Scientist: What surface does the binder cover on this target, the PiggyBac transposable element-derived protein domain-containing protein from Bacillales?

Colleague: A mostly helical face with a few adjoining loops, where nonpolar side chains lie among polar and charged ones. All structures and outcomes here are computed, with a model scoring the interface, and none is measured.

Scientist: The target sequence is: MNTIPQSIIQSKYLMGTLNLFLKHHKLRRYCSNQYIDVVNETINVSALKRISRPWSKSEKFMLALALHLYNESNKVNLSDMDCLDDVNKRLAFEAIHLRFQ

The starting binder is: QEAYEKGIKKLLKLIFKLINASEDEFVEVKEELSEALDELLEELKEEGNEEYYSHVDMLREIFEIQVGQKKLEKKEEKEEEEEEEEEN

The two are predicted to dock like this:
């Protein structure tokens, strides 16, 4: 159920998500084929949610946002952005812009 | 459209490869990624797809961050070796 239909649209929907994964201090640790299959453009959501259980509220929000931008099934509460520092808040807005521009 | 999808998939594979590259692989992957970034941007400019310019710009920024981090790591390793030799 977490697989998105193939190819034609999916790459541009991934740019916001990948902006977070490739730039965020915690998420960048998971930029490997174990968690993100760049060939098939899929993300191992269940593994990431399991690993993120002990993460801070800010880190959990950034993961939730990255997954939401890729797949609408993961919802986010925008008021949780109040827990972000300036760097992460900027990253969040950049990701949203890349996704919806 | 097909140029974007094919080019972006190639760039993503190369970026993940660069992040995970050994020292022996890094230089070759860096050169290949730099060429791929330039090629896709040229193709997008010919098509006039301005929306996609920001995507290539984002991937180039990540490329530059990764290259800068690798250079910093090599500089720190060299300074540590020189300090040890002087102490001995």

What happens in the trial of binder mutation Ile8Ala?

Colleague: Ile8, in the binder's first helix, only grazes the target's Ser11 and Met15. The variant scores far below the starting design. The model cannot place it with confidence, and such light contacts do not explain so large a drop.

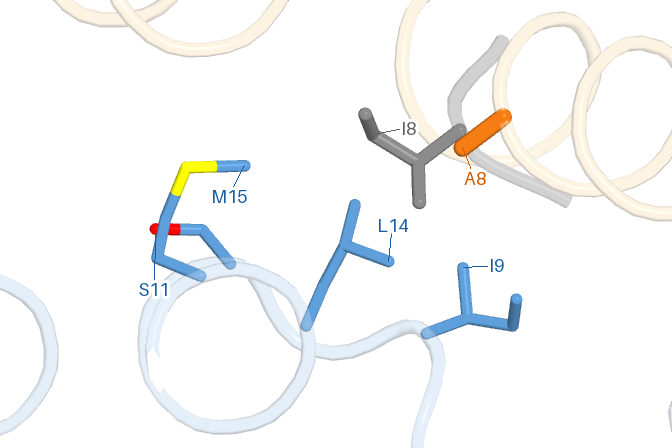
Ile8Ala near target Ser11, Leu14 and Met15, with the old side chain gray, the new one orange and target residues blue. Throughout, dashed lines are the polar contacts of just the one model drawn; the text goes by what most predictions agree on, which may be fewer bonds.

Scientist: How about Tyr52Ile + Gln66His?

Colleague: Tyr52, in a binder loop, brushes target Lys12, while Gln66, in the third helix, just reaches target Arg28. The pair is far inferior to the start by the score. No reliable binding arrangement emerges, and either mutation could be responsible.

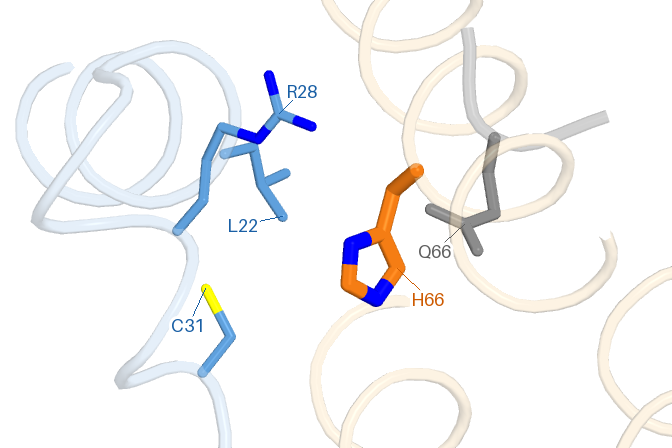
Gln66His with target Leu22, Arg28 and Cys31.

Scientist: And Glu5Asp + Tyr52Phe?

Colleague: Glu5, in the first helix, rests against target Ile8, hydrogen-bonds to Ser11 and lies near the like-charged Glu41. Tyr52 again brushes Lys12. This trial scores below the start. Phe52 and binder Tyr4 settle against target Lys12 and Ile8 respectively, but Asp5 bonds to Ser7 instead of Ser11. The shorter acid may lack the reach, though the lost tyrosine hydroxyl could also matter.

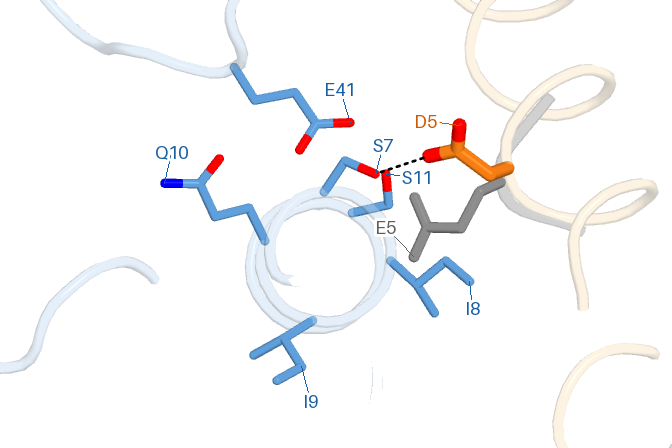
Glu5Asp with target Ser7, Ile8, Ser11 and Glu41.

Scientist: What does Ile8Trp + Phe16Trp do?

Colleague: Binder Ile8 has its light contacts with Ser11 and Met15, and Phe16, further along the same helix, lies against target Cys31, Ser32, Ile36 and Val38. The score falls far below the start's, with no dependable placement. One or both tryptophans may be too bulky for the space.

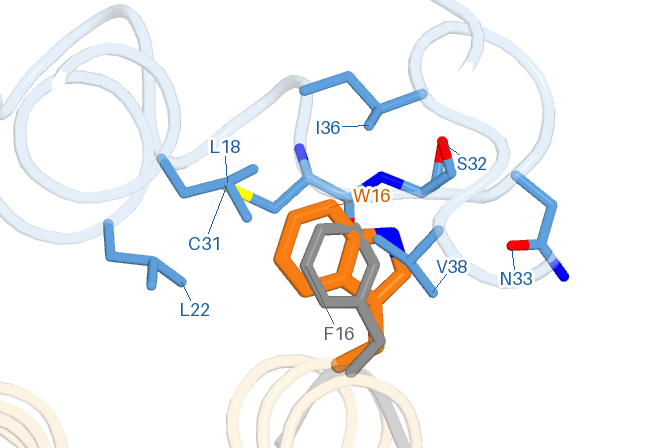
Phe16Trp with target Leu18, Leu22, Cys31, Ile36 and Val38.

Scientist: What about Glu5Leu alone?

Colleague: It replaces the acid that bonds to target Ser11 and sits near Glu41. By the score, it is inferior to the start. Leu5 leans on target Ser7, and binder Lys9 gains a salt bridge to Glu41, but binder Leu12 loses contact with Met15. Removing a like charge is apparently not enough, perhaps because leucine cannot hydrogen-bond through its side chain.

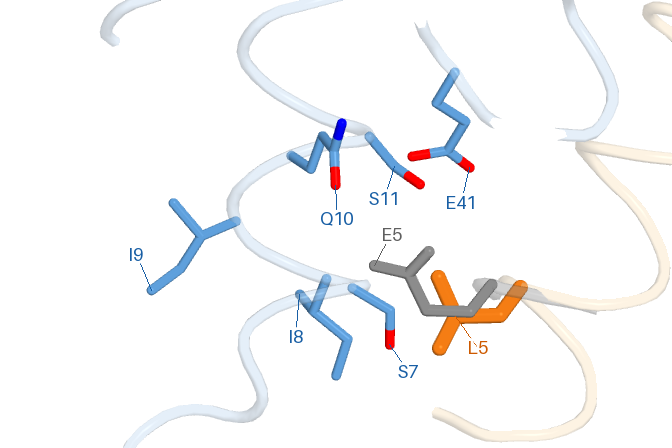
Glu5Leu with target Ser7, Ile8, Ser11 and Glu41.

Scientist: How does Lys9Glu + Glu51Asp fare?

Colleague: Lys9, in the first helix, skims target Ser7, Ser11 and Glu41. Glu51, in the loop, rests on target Gln101 and bonds to it through its own backbone. The variant scores far below the start and finds no convincing position. Glu9 could repel Glu41, although Asp51 may share the blame.

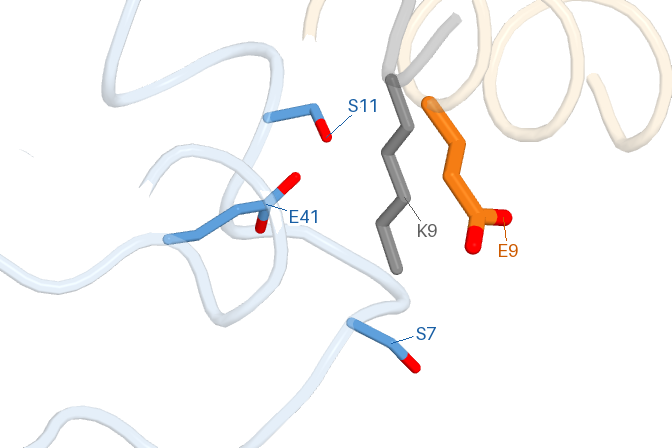
Lys9Glu, with the variant laid onto the earlier design's pose, near target Ser7, Ser11 and Glu41.

Scientist: And Ile15Ala + Met58Phe?

Colleague: Ile15, in the first helix, contacts target Leu22, and Met58, in the third, lies over target Met15 and Asn19. This pair is far inferior to the start by the score, and its placement is uncertain. Alanine removes nonpolar surface, while a rigid ring may fit poorly where flexible methionine sat. The two effects cannot be separated.

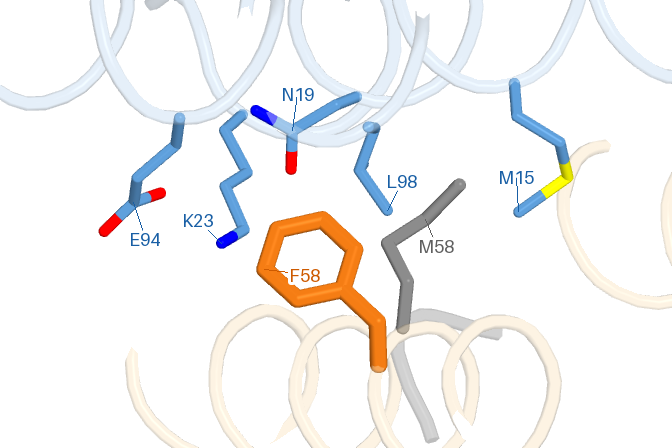
Met58Phe with target Met15, Asn19, Lys23 and Leu98.

Scientist: What comes of Glu51Lys + Glu61Asp?

Colleague: Glu51 has its backbone bond to Gln101, and Glu61, in the third helix, packs against target Lys23 and forms a salt bridge with it. The variant scores above the start and becomes the best design so far. Asp61 keeps the bridge, while Lys51 keeps the backbone bond and adds a bond to Gln101's backbone. Gln101 ends the modelled target chain, so a positive charge may suit its terminal carboxylate, but neither mutation is tested alone. Meanwhile, binder Glu5 loses its Ser11 bond and its closeness to Glu41, and Ile15 loses contact with Leu22.

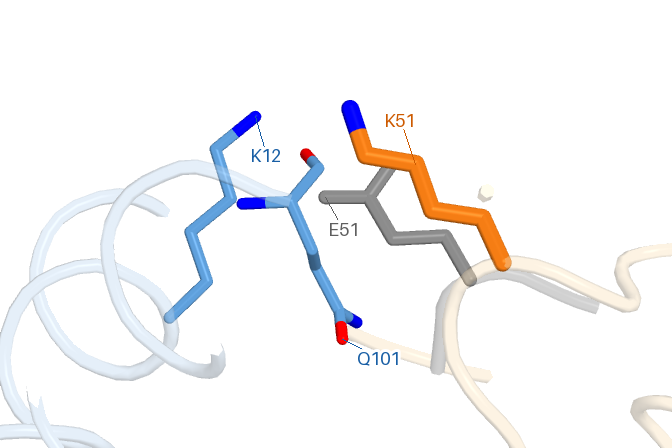
Glu51Lys with target Lys12 and Gln101.

Scientist: With both carried forward, what does Tyr4Lys + Met58Lys do?

Colleague: Tyr4, in the first helix, now rests on target Lys12, and Met58 touches Met15, Leu18, Asn19 and Leu98. The result scores far below the best design so far, and the model settles on no clear arrangement. Lys4 could repel Lys12, and Lys58 would bring a charge into a largely nonpolar patch.

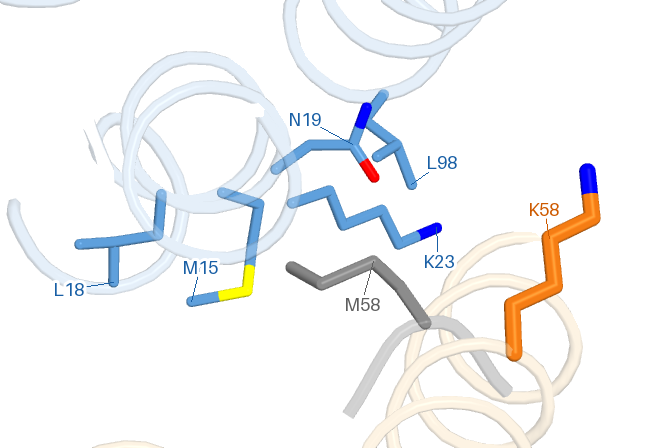
Met58Lys, with the variant laid onto the earlier design's pose, near target Met15, Leu18, Asn19 and Leu98.

Scientist: What about Leu12Ile?

Colleague: Binder Leu12, in the first helix, nestles against target Met15, Leu18 and Val38. The variant is superior by the score and becomes the best design so far. Ile12 keeps all those partners, and binder Ile8 now packs against Met15. Isoleucine is the same size but branches nearer the backbone, which may give a closer fit.

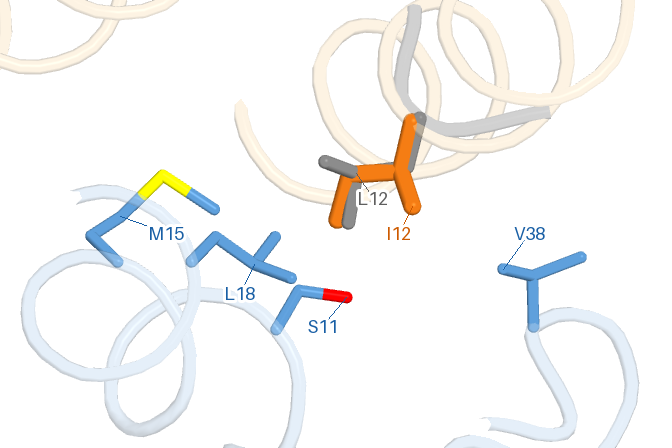
Leu12Ile with target Met15, Leu18 and Val38.

Scientist: Keeping Ile12, how does His55Thr + Lys75Glu do?

Colleague: Both are in the third helix. His55 lies on target Met15 and hydrogen-bonds to Gln101 and the backbone of Leu98, whereas Lys75 has no lasting target contact. The pair scores far below the best design so far. The binder shifts, Thr55 touches Leu14 instead, and Lys51 loses its backbone bond to Gln101. Glu75 makes no steady contact either, so the likelier cause is that threonine cannot match histidine's reach and bonding.

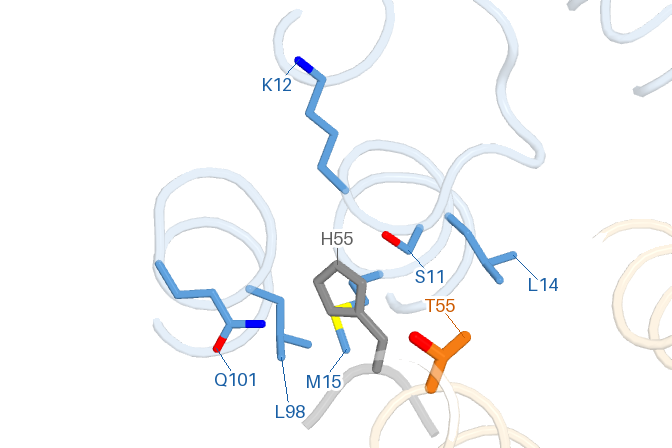
His55Thr with target Leu14, Met15, Leu98 and Gln101.

Scientist: And Ile19Ala + Ile65Thr?

Colleague: Ile19, in the first helix, grazes target Leu22, and Ile65, in the third, grazes Lys23. By the score, this variant is far inferior to the best design so far. It has no trustworthy placement, which those marginal contacts do not account for. The isoleucines might help support the binder's own fold.

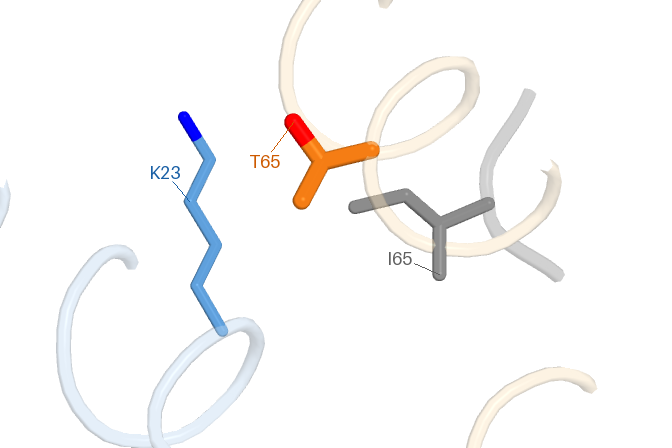
Ile65Thr with target Lys23.

Scientist: What happens with Gln1Ser + Ile8Ala?

Colleague: Gln1, at the binder's tip, has no persistent target contact, and Ile8 packs against Met15. The pair scores above the best design so far and takes its place. Ser1 also makes no steady contact, and Ala8 only brushes Ser11 and Met15. Binder Glu5 now bonds to both the side chain and backbone of Ser11, and His55 packs against Leu98, though Met58 loses Leu18. A smaller residue at position 8 may let the helix settle differently. Yet Ile8Ala alone scored far below the start, so the difference presumably comes from Ser1, the mutations kept since then, or both.

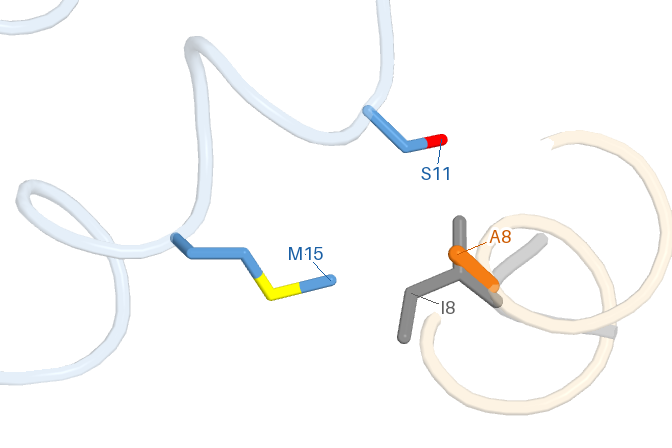
Ile8Ala with target Ser11 and Met15.

Scientist: Building on that design, what about Tyr52Arg?

Colleague: Tyr52 now lies against target Lys12. The mutation drops the score far below the best design so far and leaves the binder's position unresolved. An aromatic ring can cover lysine's hydrocarbon stem, whereas arginine probably repels its charge.

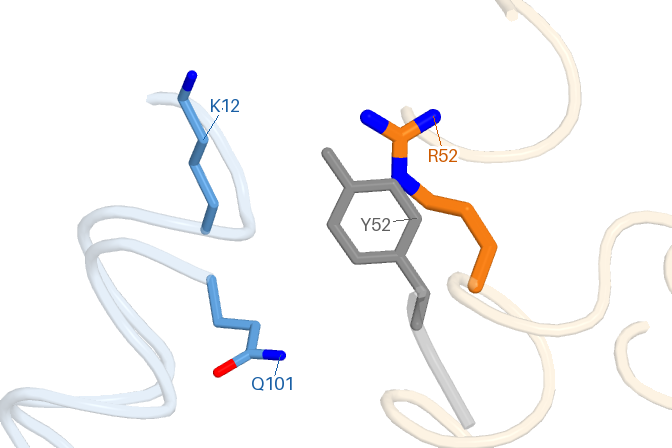
Tyr52Arg with target Lys12 and Gln101.

Scientist: How does Lys9Leu + Ser54Asn compare?

Colleague: Lys9 forms a salt bridge with target Glu41 in this design, and Ser54, in the third helix, hydrogen-bonds to Gln101. The variant is far inferior by the score. The binder moves, Leu9 touches Ser11, Asn54 has no stable partner, and Glu5 loses both bonds to Ser11. Giving up polar links at separate sites plausibly loosens the fit.

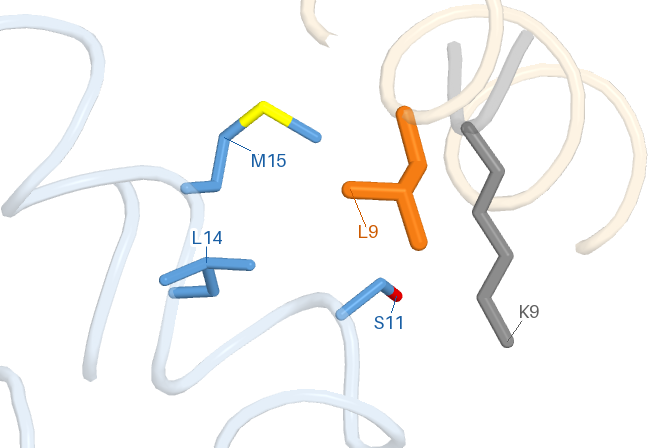
Lys9Leu, with the old binder laid onto the new pose, near target Ser11, Leu14 and Met15.

Scientist: And Asp57Leu?

Colleague: Asp57, in the third helix, makes no regular contact with the target. The variant scores far below the best design so far. Leu57 makes none either, yet Glu5's bonds to Ser11 and Lys51's backbone bond to Gln101 disappear. The effect seems indirect, and the contacts do not reveal its cause.

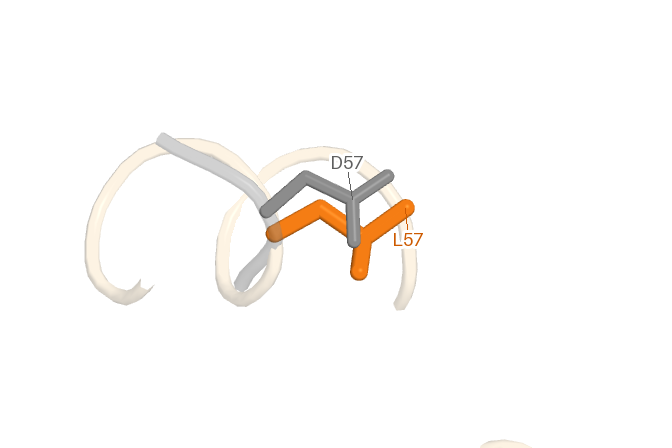
Asp57Leu, with no target residue close enough to be drawn.

Scientist: What does Met58Asn + Lys71Arg give?

Colleague: Met58 covers target Met15, Asn19 and Leu98, while Lys71, further along the third helix, has no consistent contact. The score is far inferior to that of the best design so far. Asn58 bonds to Asn19 and Lys23 and still touches Leu98, but leaves Met15. Binder Tyr4, Tyr52 and His55 all lose contact with Lys12, and Arg71 finds no steady partner. The new hydrogen bonds probably fail to replace methionine's packing.

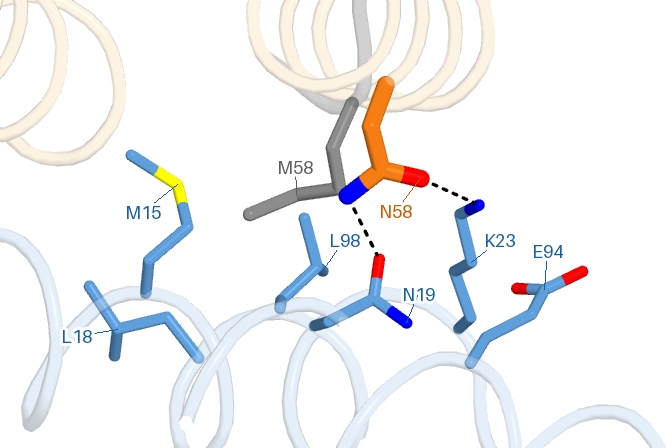
Met58Asn with target Met15, Asn19, Lys23 and Leu98.

Scientist: What about Lys9Asn + Lys51His?

Colleague: Lys9 pairs with target Glu41, and Lys51's backbone bonds to Gln101. This trial scores far below the best design so far, with no assured placement. Asparagine cannot form the salt bridge and histidine is mostly uncharged, so either loss of positive charge could contribute.

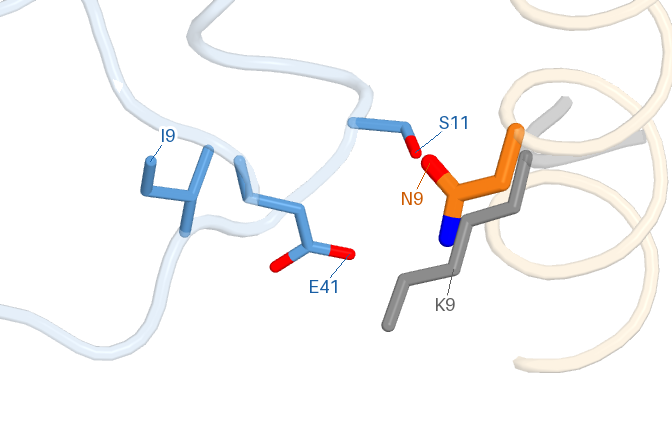
Lys9Asn, with the variant laid onto the earlier design's pose, near target Ile9, Ser11 and Glu41.

Scientist: Which design is best overall?

Colleague: The one carrying Gln1Ser + Ile8Ala + Leu12Ile + Glu51Lys + Glu61Asp. It scores far above the start, and its predicted interface is confident. Its sequence is: SEAYEKGAKKLIKLIFKLINASEDEFVEVKEELSEALDELLEELKEEGNEKYYSHVDMLRDIFEIQVGQKKLEKKEEKEEEEEEEEEN

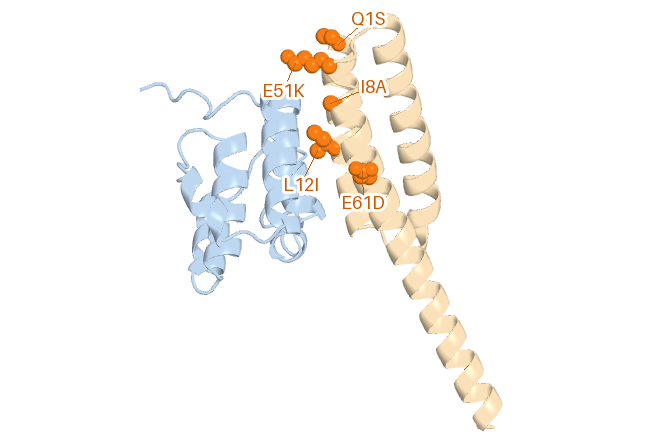
The whole final complex, with the target pale blue, the binder pale orange and side chains that differ from the start as orange spheres.

Scientist: So what does this target want from a binder?

Colleague: The predictions favor a nonpolar center, with binder Ile12, Phe16, Met58, Leu59 and Ile62 covering target Met15, Leu18, Leu22, Ile36, Val38 and Leu98. Around it, they favor aromatic Tyr4 and Tyr52 against Lys12, Glu5 reaching Ser11, Lys9 opposite Glu41, and an acid at position 61 facing Lys23. Lys51, Ser54 and His55 hold target Gln101, and Gln69 bonds to Arg28. Alanine suits position 8 only alongside the other retained mutations.

The predictions argue against arginine at position 52 and leucine at 5 or 57. Less certainly, since those mutations came in pairs, they discourage tryptophan at 8 or 16, a ring or polar side chain at 58, a short one at 55, and losing the positive charge at 9.